Nanobody edits at the surface of an HPt domain-containing protein from Desulfobulbales

The nanobody covers a largely helical surface of its target, an HPt domain-containing protein from Desulfobulbales, where nonpolar side chains lie among glutamines and asparagines. All structures and effects on binding described here come from computational prediction and evaluation of the complexes, and none is measured.

Target sequence: MSARQLSDRIRLFLCEQFQLTPDQVAEMMPNFIATLSVHMENLERSLAADDPLVIGKAGHTIKGALLNLGLTDYAELAYAIEKMGKGGDRSADYKALVANLRRLITPLIG

Starting nanobody sequence: QVQLVESGGGLVQAGGSLRLSCAASGSIKNAKMVGWYRQAPGKERELVAAIFPMFGAIYYADSVKGRFTISRDNAKNTVYLQMNSLKPEDTAVYYCAAYFASGGSSYWGQGTQVTVSS

Backbone model:
């Protein structure tokens, strides 16, 4: 999905979900994108801990941001990371899961 | 399930102040957004002020910037709207709302009337 397609999807969702005008959304959008980028970076850094609980907590945080932007399909990917991580699953390929999420949201956050 | 009850509305002269309170029946600590909306007669409901904790952001509509302040007290499960320098165009029913994660659930109060006379 292109950067424009992702941005338009988010704008429509915010207007409808929070009863916002397009101008209000435009004012908020740069902060929301920057925050999502920080959460993606934190999730990637969590891989260095070699601790599923740390990874799962970082997954929880980015899941919340994705849901608040109406990106429910991407939030499901973050939820899988959260669930496996908080469940202590050491057999999961967290590096691959995190890399896939990065790839999918890169058009939006750079 | 959370119930929200607004209070603090009333009649005030232009230039006056009011503080609205929104008491929640349960915890609002994990709300993804808490905010105040208003609806004047014959107009659409509009967002006045909001806290988006996940994004580290507080939003104010241009019409109220510098005059209104939103805050919350998680220990008291309460959201506040301090309204200073009130104008007749601020006359409306004011509603508080809280949005929780997962499924987009939102909870709304019944509203409190604010009337600003000239």

Residues are numbered sequentially along each chain, without an antibody numbering scheme. Every edit is in the nanobody, and each mutant is compared with the parent sequence, the best design up to that point.

(1) M54Q replaces a CDR2 methionine that lies against target G64 and A65. Predicted binding is essentially unchanged, and the edit is not kept. The glutamine retains G64 only, while binder K32 gains contact with target F18 and a backbone hydrogen bond to target N68. The position seems to tolerate a polar chain of similar length.

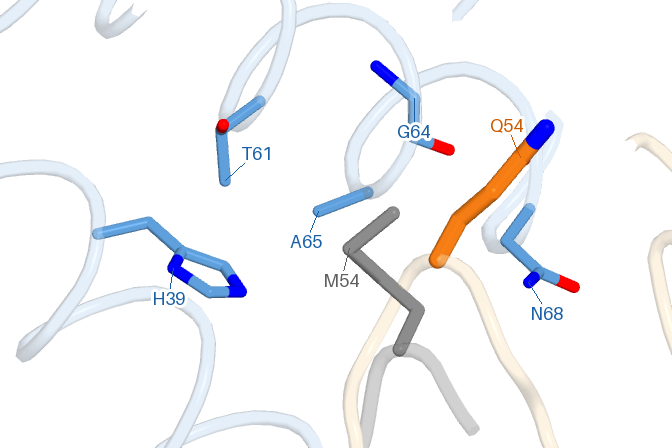
M54Q near target G64, A65 and N68, with the old side chain in gray, the new one in orange and target residues in blue. Throughout, dashed lines are the polar contacts of just the one model drawn; the text follows the consensus of the predictions, so the two can differ.

(2) Y99F removes the hydroxyl from a CDR3 tyrosine touching target Q17 and F18. The mutant is favored by the calculation and becomes the parent sequence. The ring stays on F18, which binder K32 now also touches, although binder Y59 loses its hydrogen bond to target Q24. A purely nonpolar ring may suit F18 better because it buries no hydroxyl.

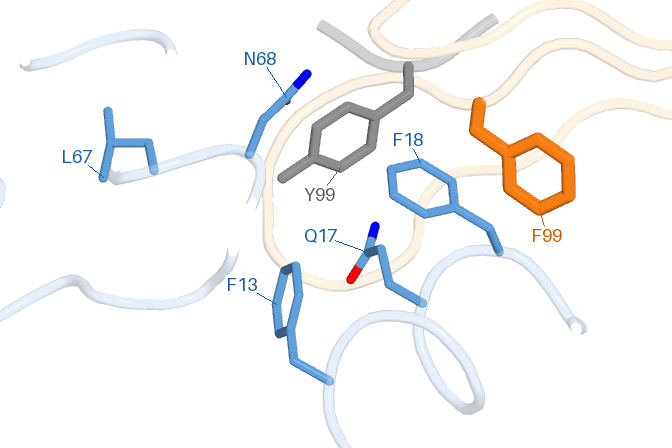
Y99F with target F13, Q17 and F18.

(3) F99L exchanges that ring, which rests on target F18, for a branched aliphatic chain. Predicted binding is greatly reduced. Leucine still reaches F18, so the contacts alone do not explain the loss, though a flat aromatic face may fit better there.

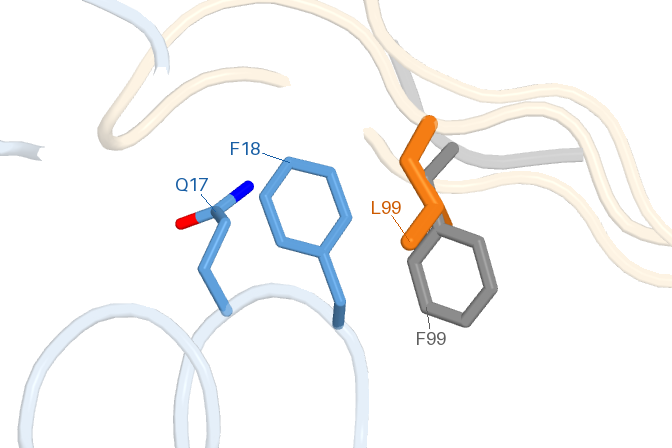
F99L beside target Q17 and F18.

(4) A57F enlarges a CDR2 alanine that only grazes target N31 and F32. This edit is computed to be favorable and is carried forward. The phenylalanine packs against target M28, N31 and F32, probably covering nonpolar surface that alanine leaves open. Binder K32 loses its contact with target F18.

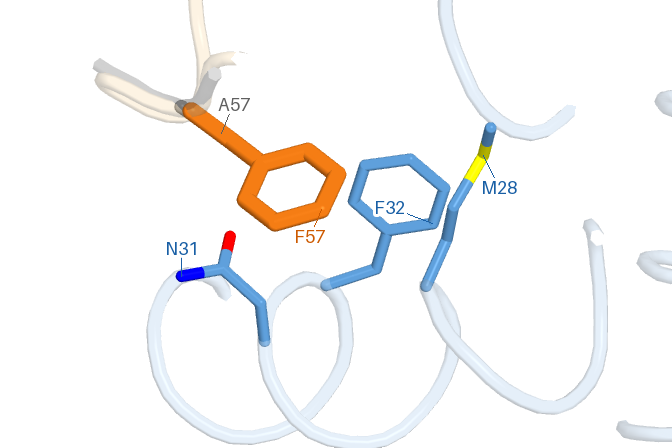
A57F with target M28, N31 and F32.

(5) F52E puts an acid in place of a CDR2 ring nestled among target F18, M28 and F32. The calculation strongly disfavors it. Glutamate gives up that packing and forms a hydrogen bond to target N68, likely poor compensation for bringing a charge to a hydrophobic patch.

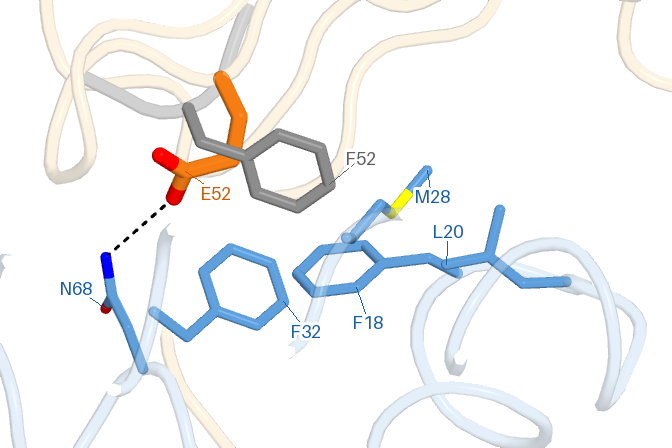
F52E amid target F18, M28, F32 and N68.

(6) F99P substitutes proline for the CDR3 phenylalanine, which in the current parent sequence touches target Q17 and F18. Predicted binding is reduced. Proline keeps only F18, while binder M54 gains contact with target T61 and a backbone hydrogen bond to target H39. Loss of the aromatic ring is again a plausible cause.

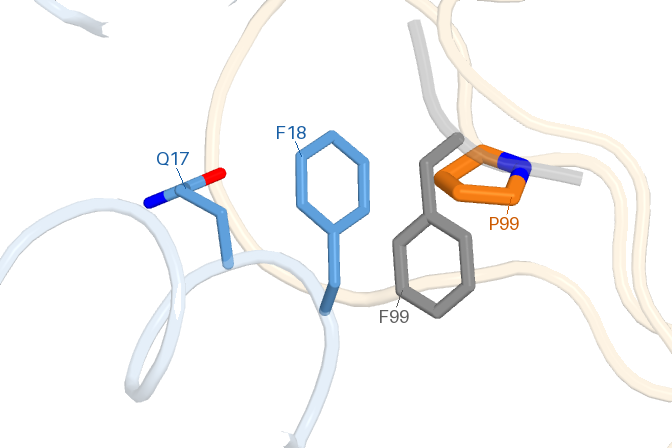
F99P next to target Q17 and F18.

(7) F52L and Y59K are made together in CDR2. Binder F52 touches target F18, M28 and F32, while Y59 lies along target Q24, E27 and M28, hydrogen bonding to Q24. The pair is computed to be highly unfavorable. Leucine keeps only F32, and binder F57 loses its contact with that residue. The lysine touches M28 and forms a salt bridge with E27, but binder K65 loses its own bridge to E27. Thinner packing may be responsible, though the effects of the edits cannot be separated.

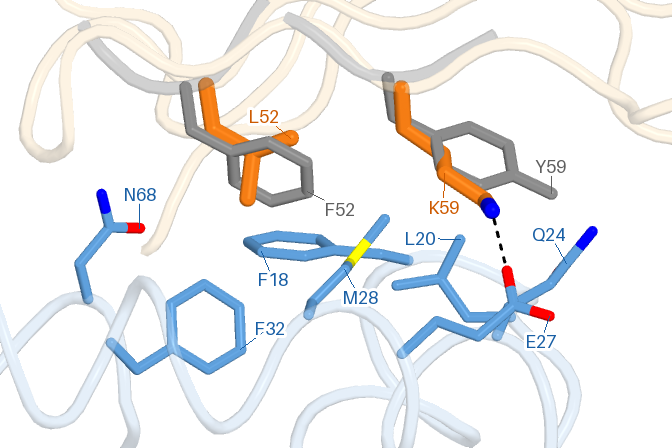
F52L and Y59K with target F18, Q24, E27, M28 and F32.

(8) K32P changes a CDR1 lysine touching target N68, and A101L changes a CDR3 alanine with no consistent target contact. Predicted binding is improved, and both edits enter the parent sequence. Proline touches target F18 and N68, and leucine reaches target F13, Q17 and L67. Neighboring contacts shift: binder M33 gains target L20, for example, while binder F52 leaves F18. Added nonpolar coverage is a likely benefit, but neither edit can be credited alone.

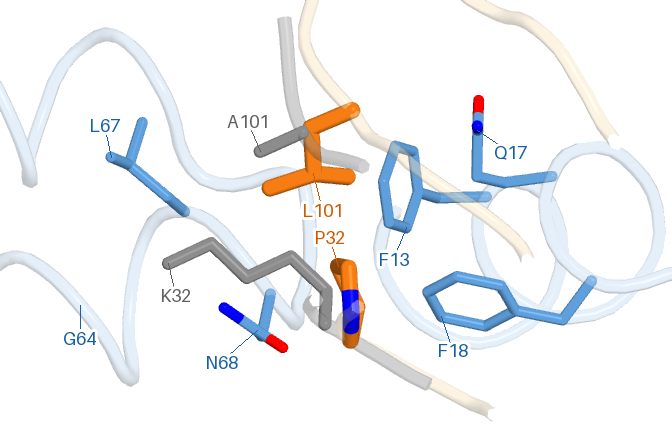
K32P and A101L with target F13, Q17, F18, L67 and N68.

(9) F55T shrinks a CDR2 phenylalanine surrounded by target F32, T35, A65, N68 and L69. The mutant is strongly disfavored by the calculation. Threonine touches only T35, and binder M54 loses A65 and N68. The small side chain probably leaves this pocket largely empty.

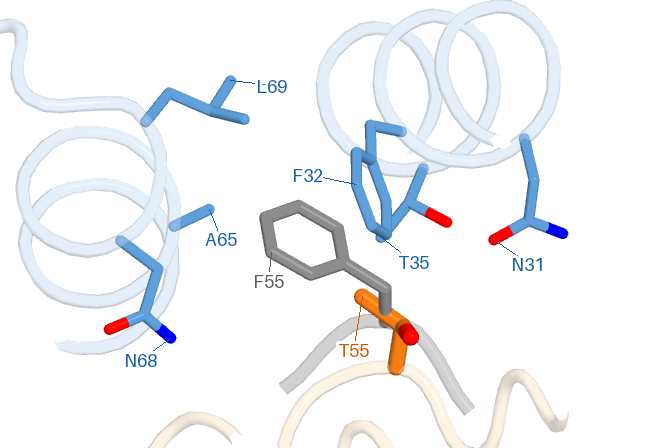
F55T among target F32, T35, A65, N68 and L69.

(10) F55W places a larger ring system where the phenylalanine meets target F32, T35, A65, N68 and L69. Predicted binding is sharply reduced. Tryptophan touches the same residues, so the contacts offer no explanation, although the pocket may be too tight for an indole.

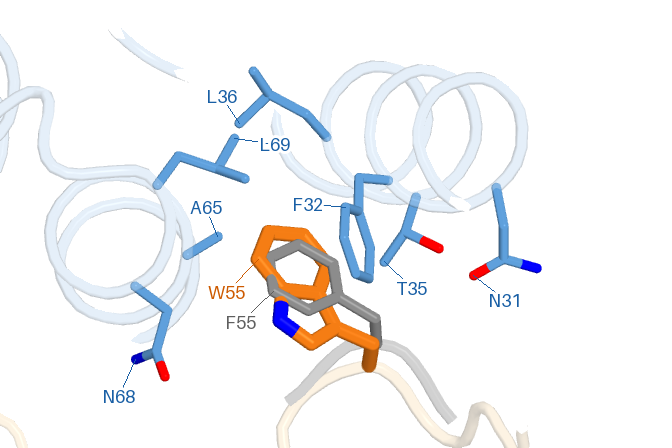
F55W with target F32, T35, L36, A65, N68 and L69.

(11) F55Y adds a hydroxyl to the ring in that same target pocket, between F32 and L69. This is computed to be very unfavorable. Tyrosine preserves the packing and even forms a hydrogen bond to the backbone of target A65. Crowding or the cost of burying the hydroxyl may outweigh that bond, which suggests a site closely matched to phenylalanine.

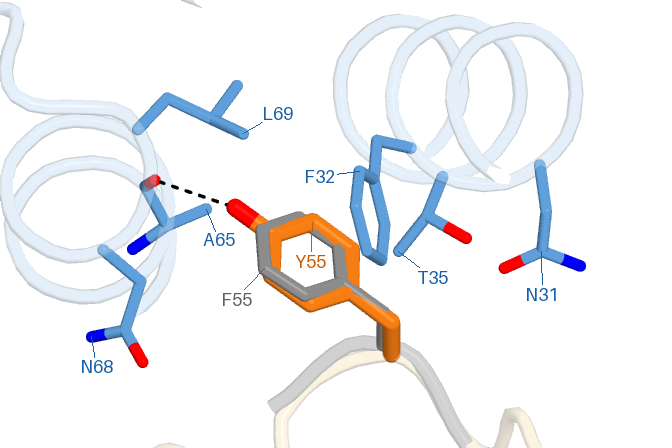
F55Y with target F32, T35, A65, N68 and L69.

(12) F57I and L101N replace the CDR2 ring on target M28, N31 and F32 and the CDR3 leucine on target F13, Q17 and L67. The calculation disfavors the combination. Isoleucine misses M28, and asparagine trades the leucine's packing for a hydrogen bond to target N68. Either loss of nonpolar contact could account for the result.

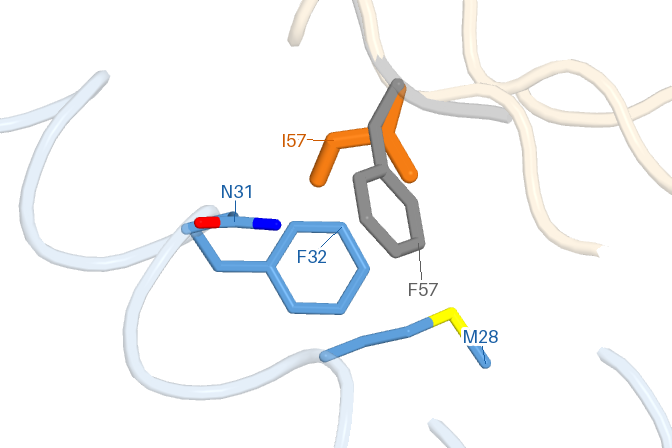
F57I, one edit of the pair, with target M28, N31 and F32.

(13) F99Y restores the starting tyrosine where phenylalanine now touches target F18 and Q19. Predicted binding is reduced. Tyrosine contacts Q17 and F18, while binder M33 loses target L20 and binder M54 loses target A65 and N68. In agreement with mutant 2, the hydroxyl appears to be a liability.

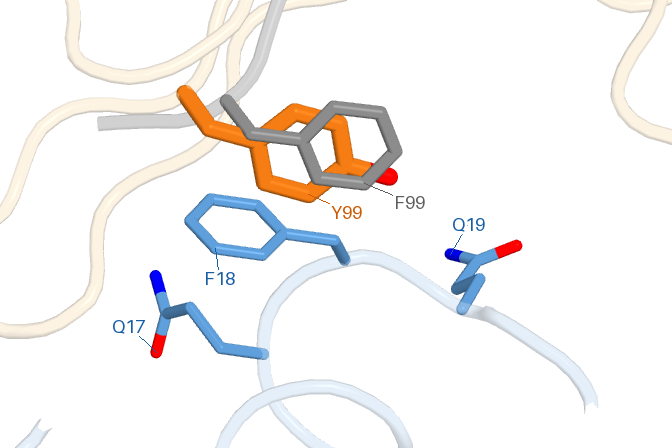
F99Y beside target Q17, F18 and Q19.

(14) M54W and I58D alter CDR2, where the methionine touches target G64, A65 and N68 and the isoleucine has no lasting target contact. Together they are computed to be unfavorable. Tryptophan gains target H60, keeps G64 and N68 and loses A65, while aspartate stays clear of the target. The cost could come from bulk at 54 or from an effect of the new charge on the loop.

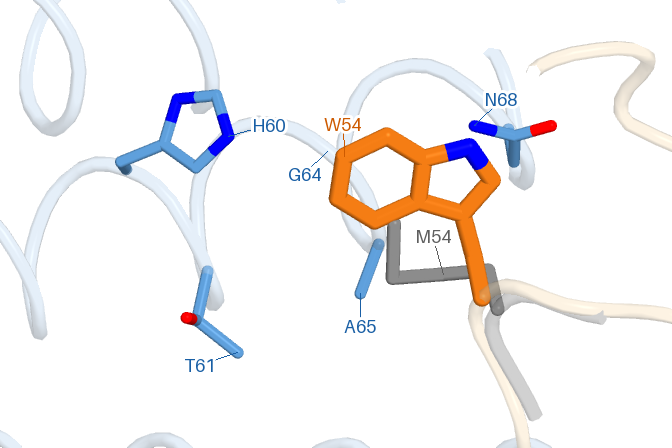
M54W, made together with I58D, near target H60, G64, A65 and N68.

(15) F57W enlarges the CDR2 ring lying on target M28, N31 and F32. It is disfavored by the calculation. Tryptophan keeps these partners and adds a hydrogen bond to N31, but binder L47 loses target Q24 and binder L101 loses target Q17. The extra bulk may shift the nanobody slightly.

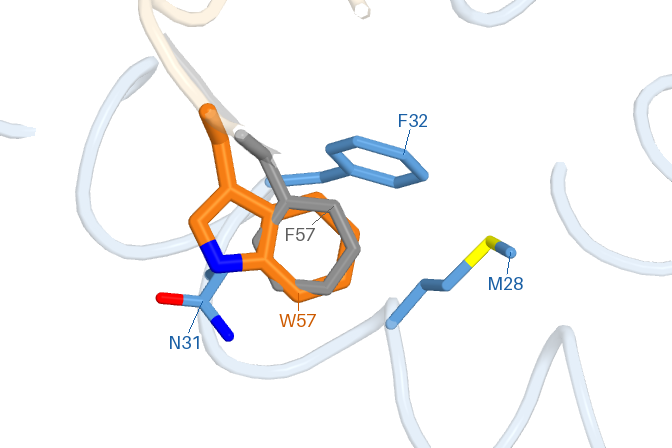
F57W against target M28, N31 and F32.

(16) Y59S shortens the CDR2 tyrosine spanning target Q24, E27 and M28. Predicted binding is reduced. Serine merely brushes M28, and other contacts rearrange, with binder M33 leaving target L20 and binder F52 regaining target F18. The small side chain probably cannot cover this stretch of helix.

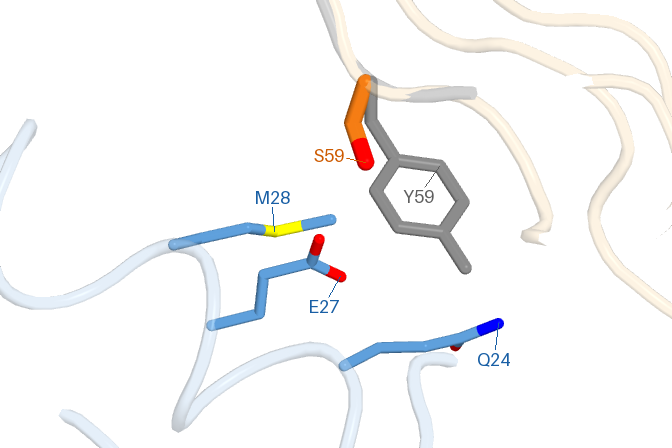
Y59S with target Q24, E27 and M28.

(17) F57L puts an aliphatic chain in place of the ring on target M28, N31 and F32. Predicted binding is about the same, and the parent sequence is retained. Leucine reaches the same residues, although binder L101 loses target Q17. This site appears to need moderate hydrophobic bulk, which does not have to be aromatic.

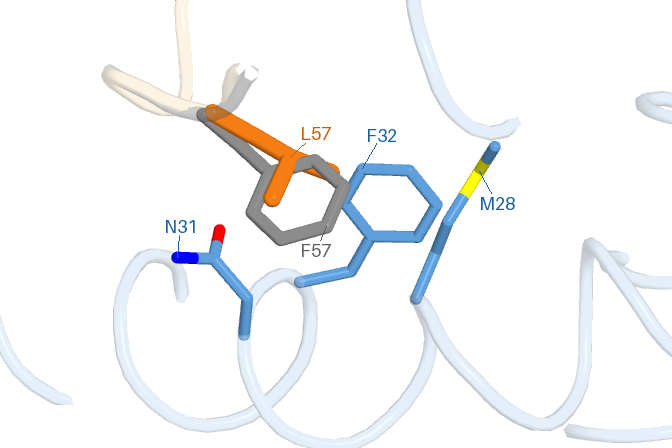
F57L against target M28, N31 and F32.

The best design overall is mutant 8, which carries K32P, A57F, Y99F and A101L. Its predicted binding is greatly improved over the start, and its interface is modelled with confidence.

Final nanobody sequence: QVQLVESGGGLVQAGGSLRLSCAASGSIKNAPMVGWYRQAPGKERELVAAIFPMFGFIYYADSVKGRFTISRDNAKNTVYLQMNSLKPEDTAVYYCAAFFLSGGSSYWGQGTQVTVSS

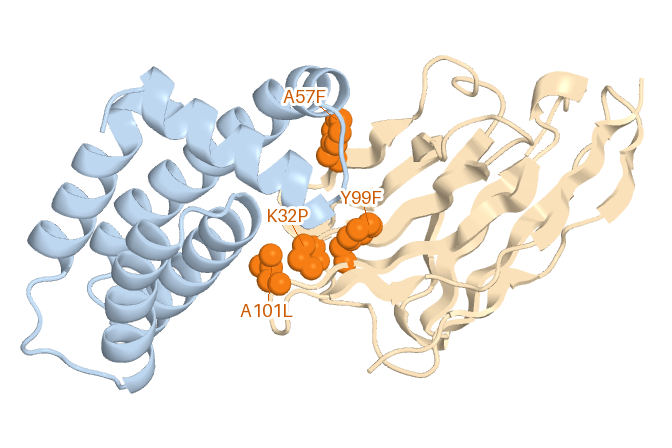
The final complex, with the target in pale blue, the nanobody in pale orange and side chains that differ from the start as orange spheres.

The predictions favor close nonpolar packing on the target surface around F18, M28, F32 and L69. They most clearly favor phenylalanine at binder position 55, in the pocket lined by target F32, T35, A65, N68 and L69, and at 99, against target F18. Phenylalanine is also preferred to glutamate at 52, over target M28 and F32. Position 57 takes phenylalanine or leucine, and tyrosine at 59 covers target Q24, E27 and M28 better than serine. Proline at 32 and leucine at 101 are favored as a pair, with the leucine reaching target F13 and L67, while 54 accepts methionine or glutamine.

The calculations argue against a charge at 52, small side chains at 55, 57 and 59, tryptophan at 55 or 57, tyrosine at 55, and tyrosine, leucine or proline at 99. On this surface, a new hydrogen bond or salt bridge is not predicted to make up for lost or crowded hydrophobic packing.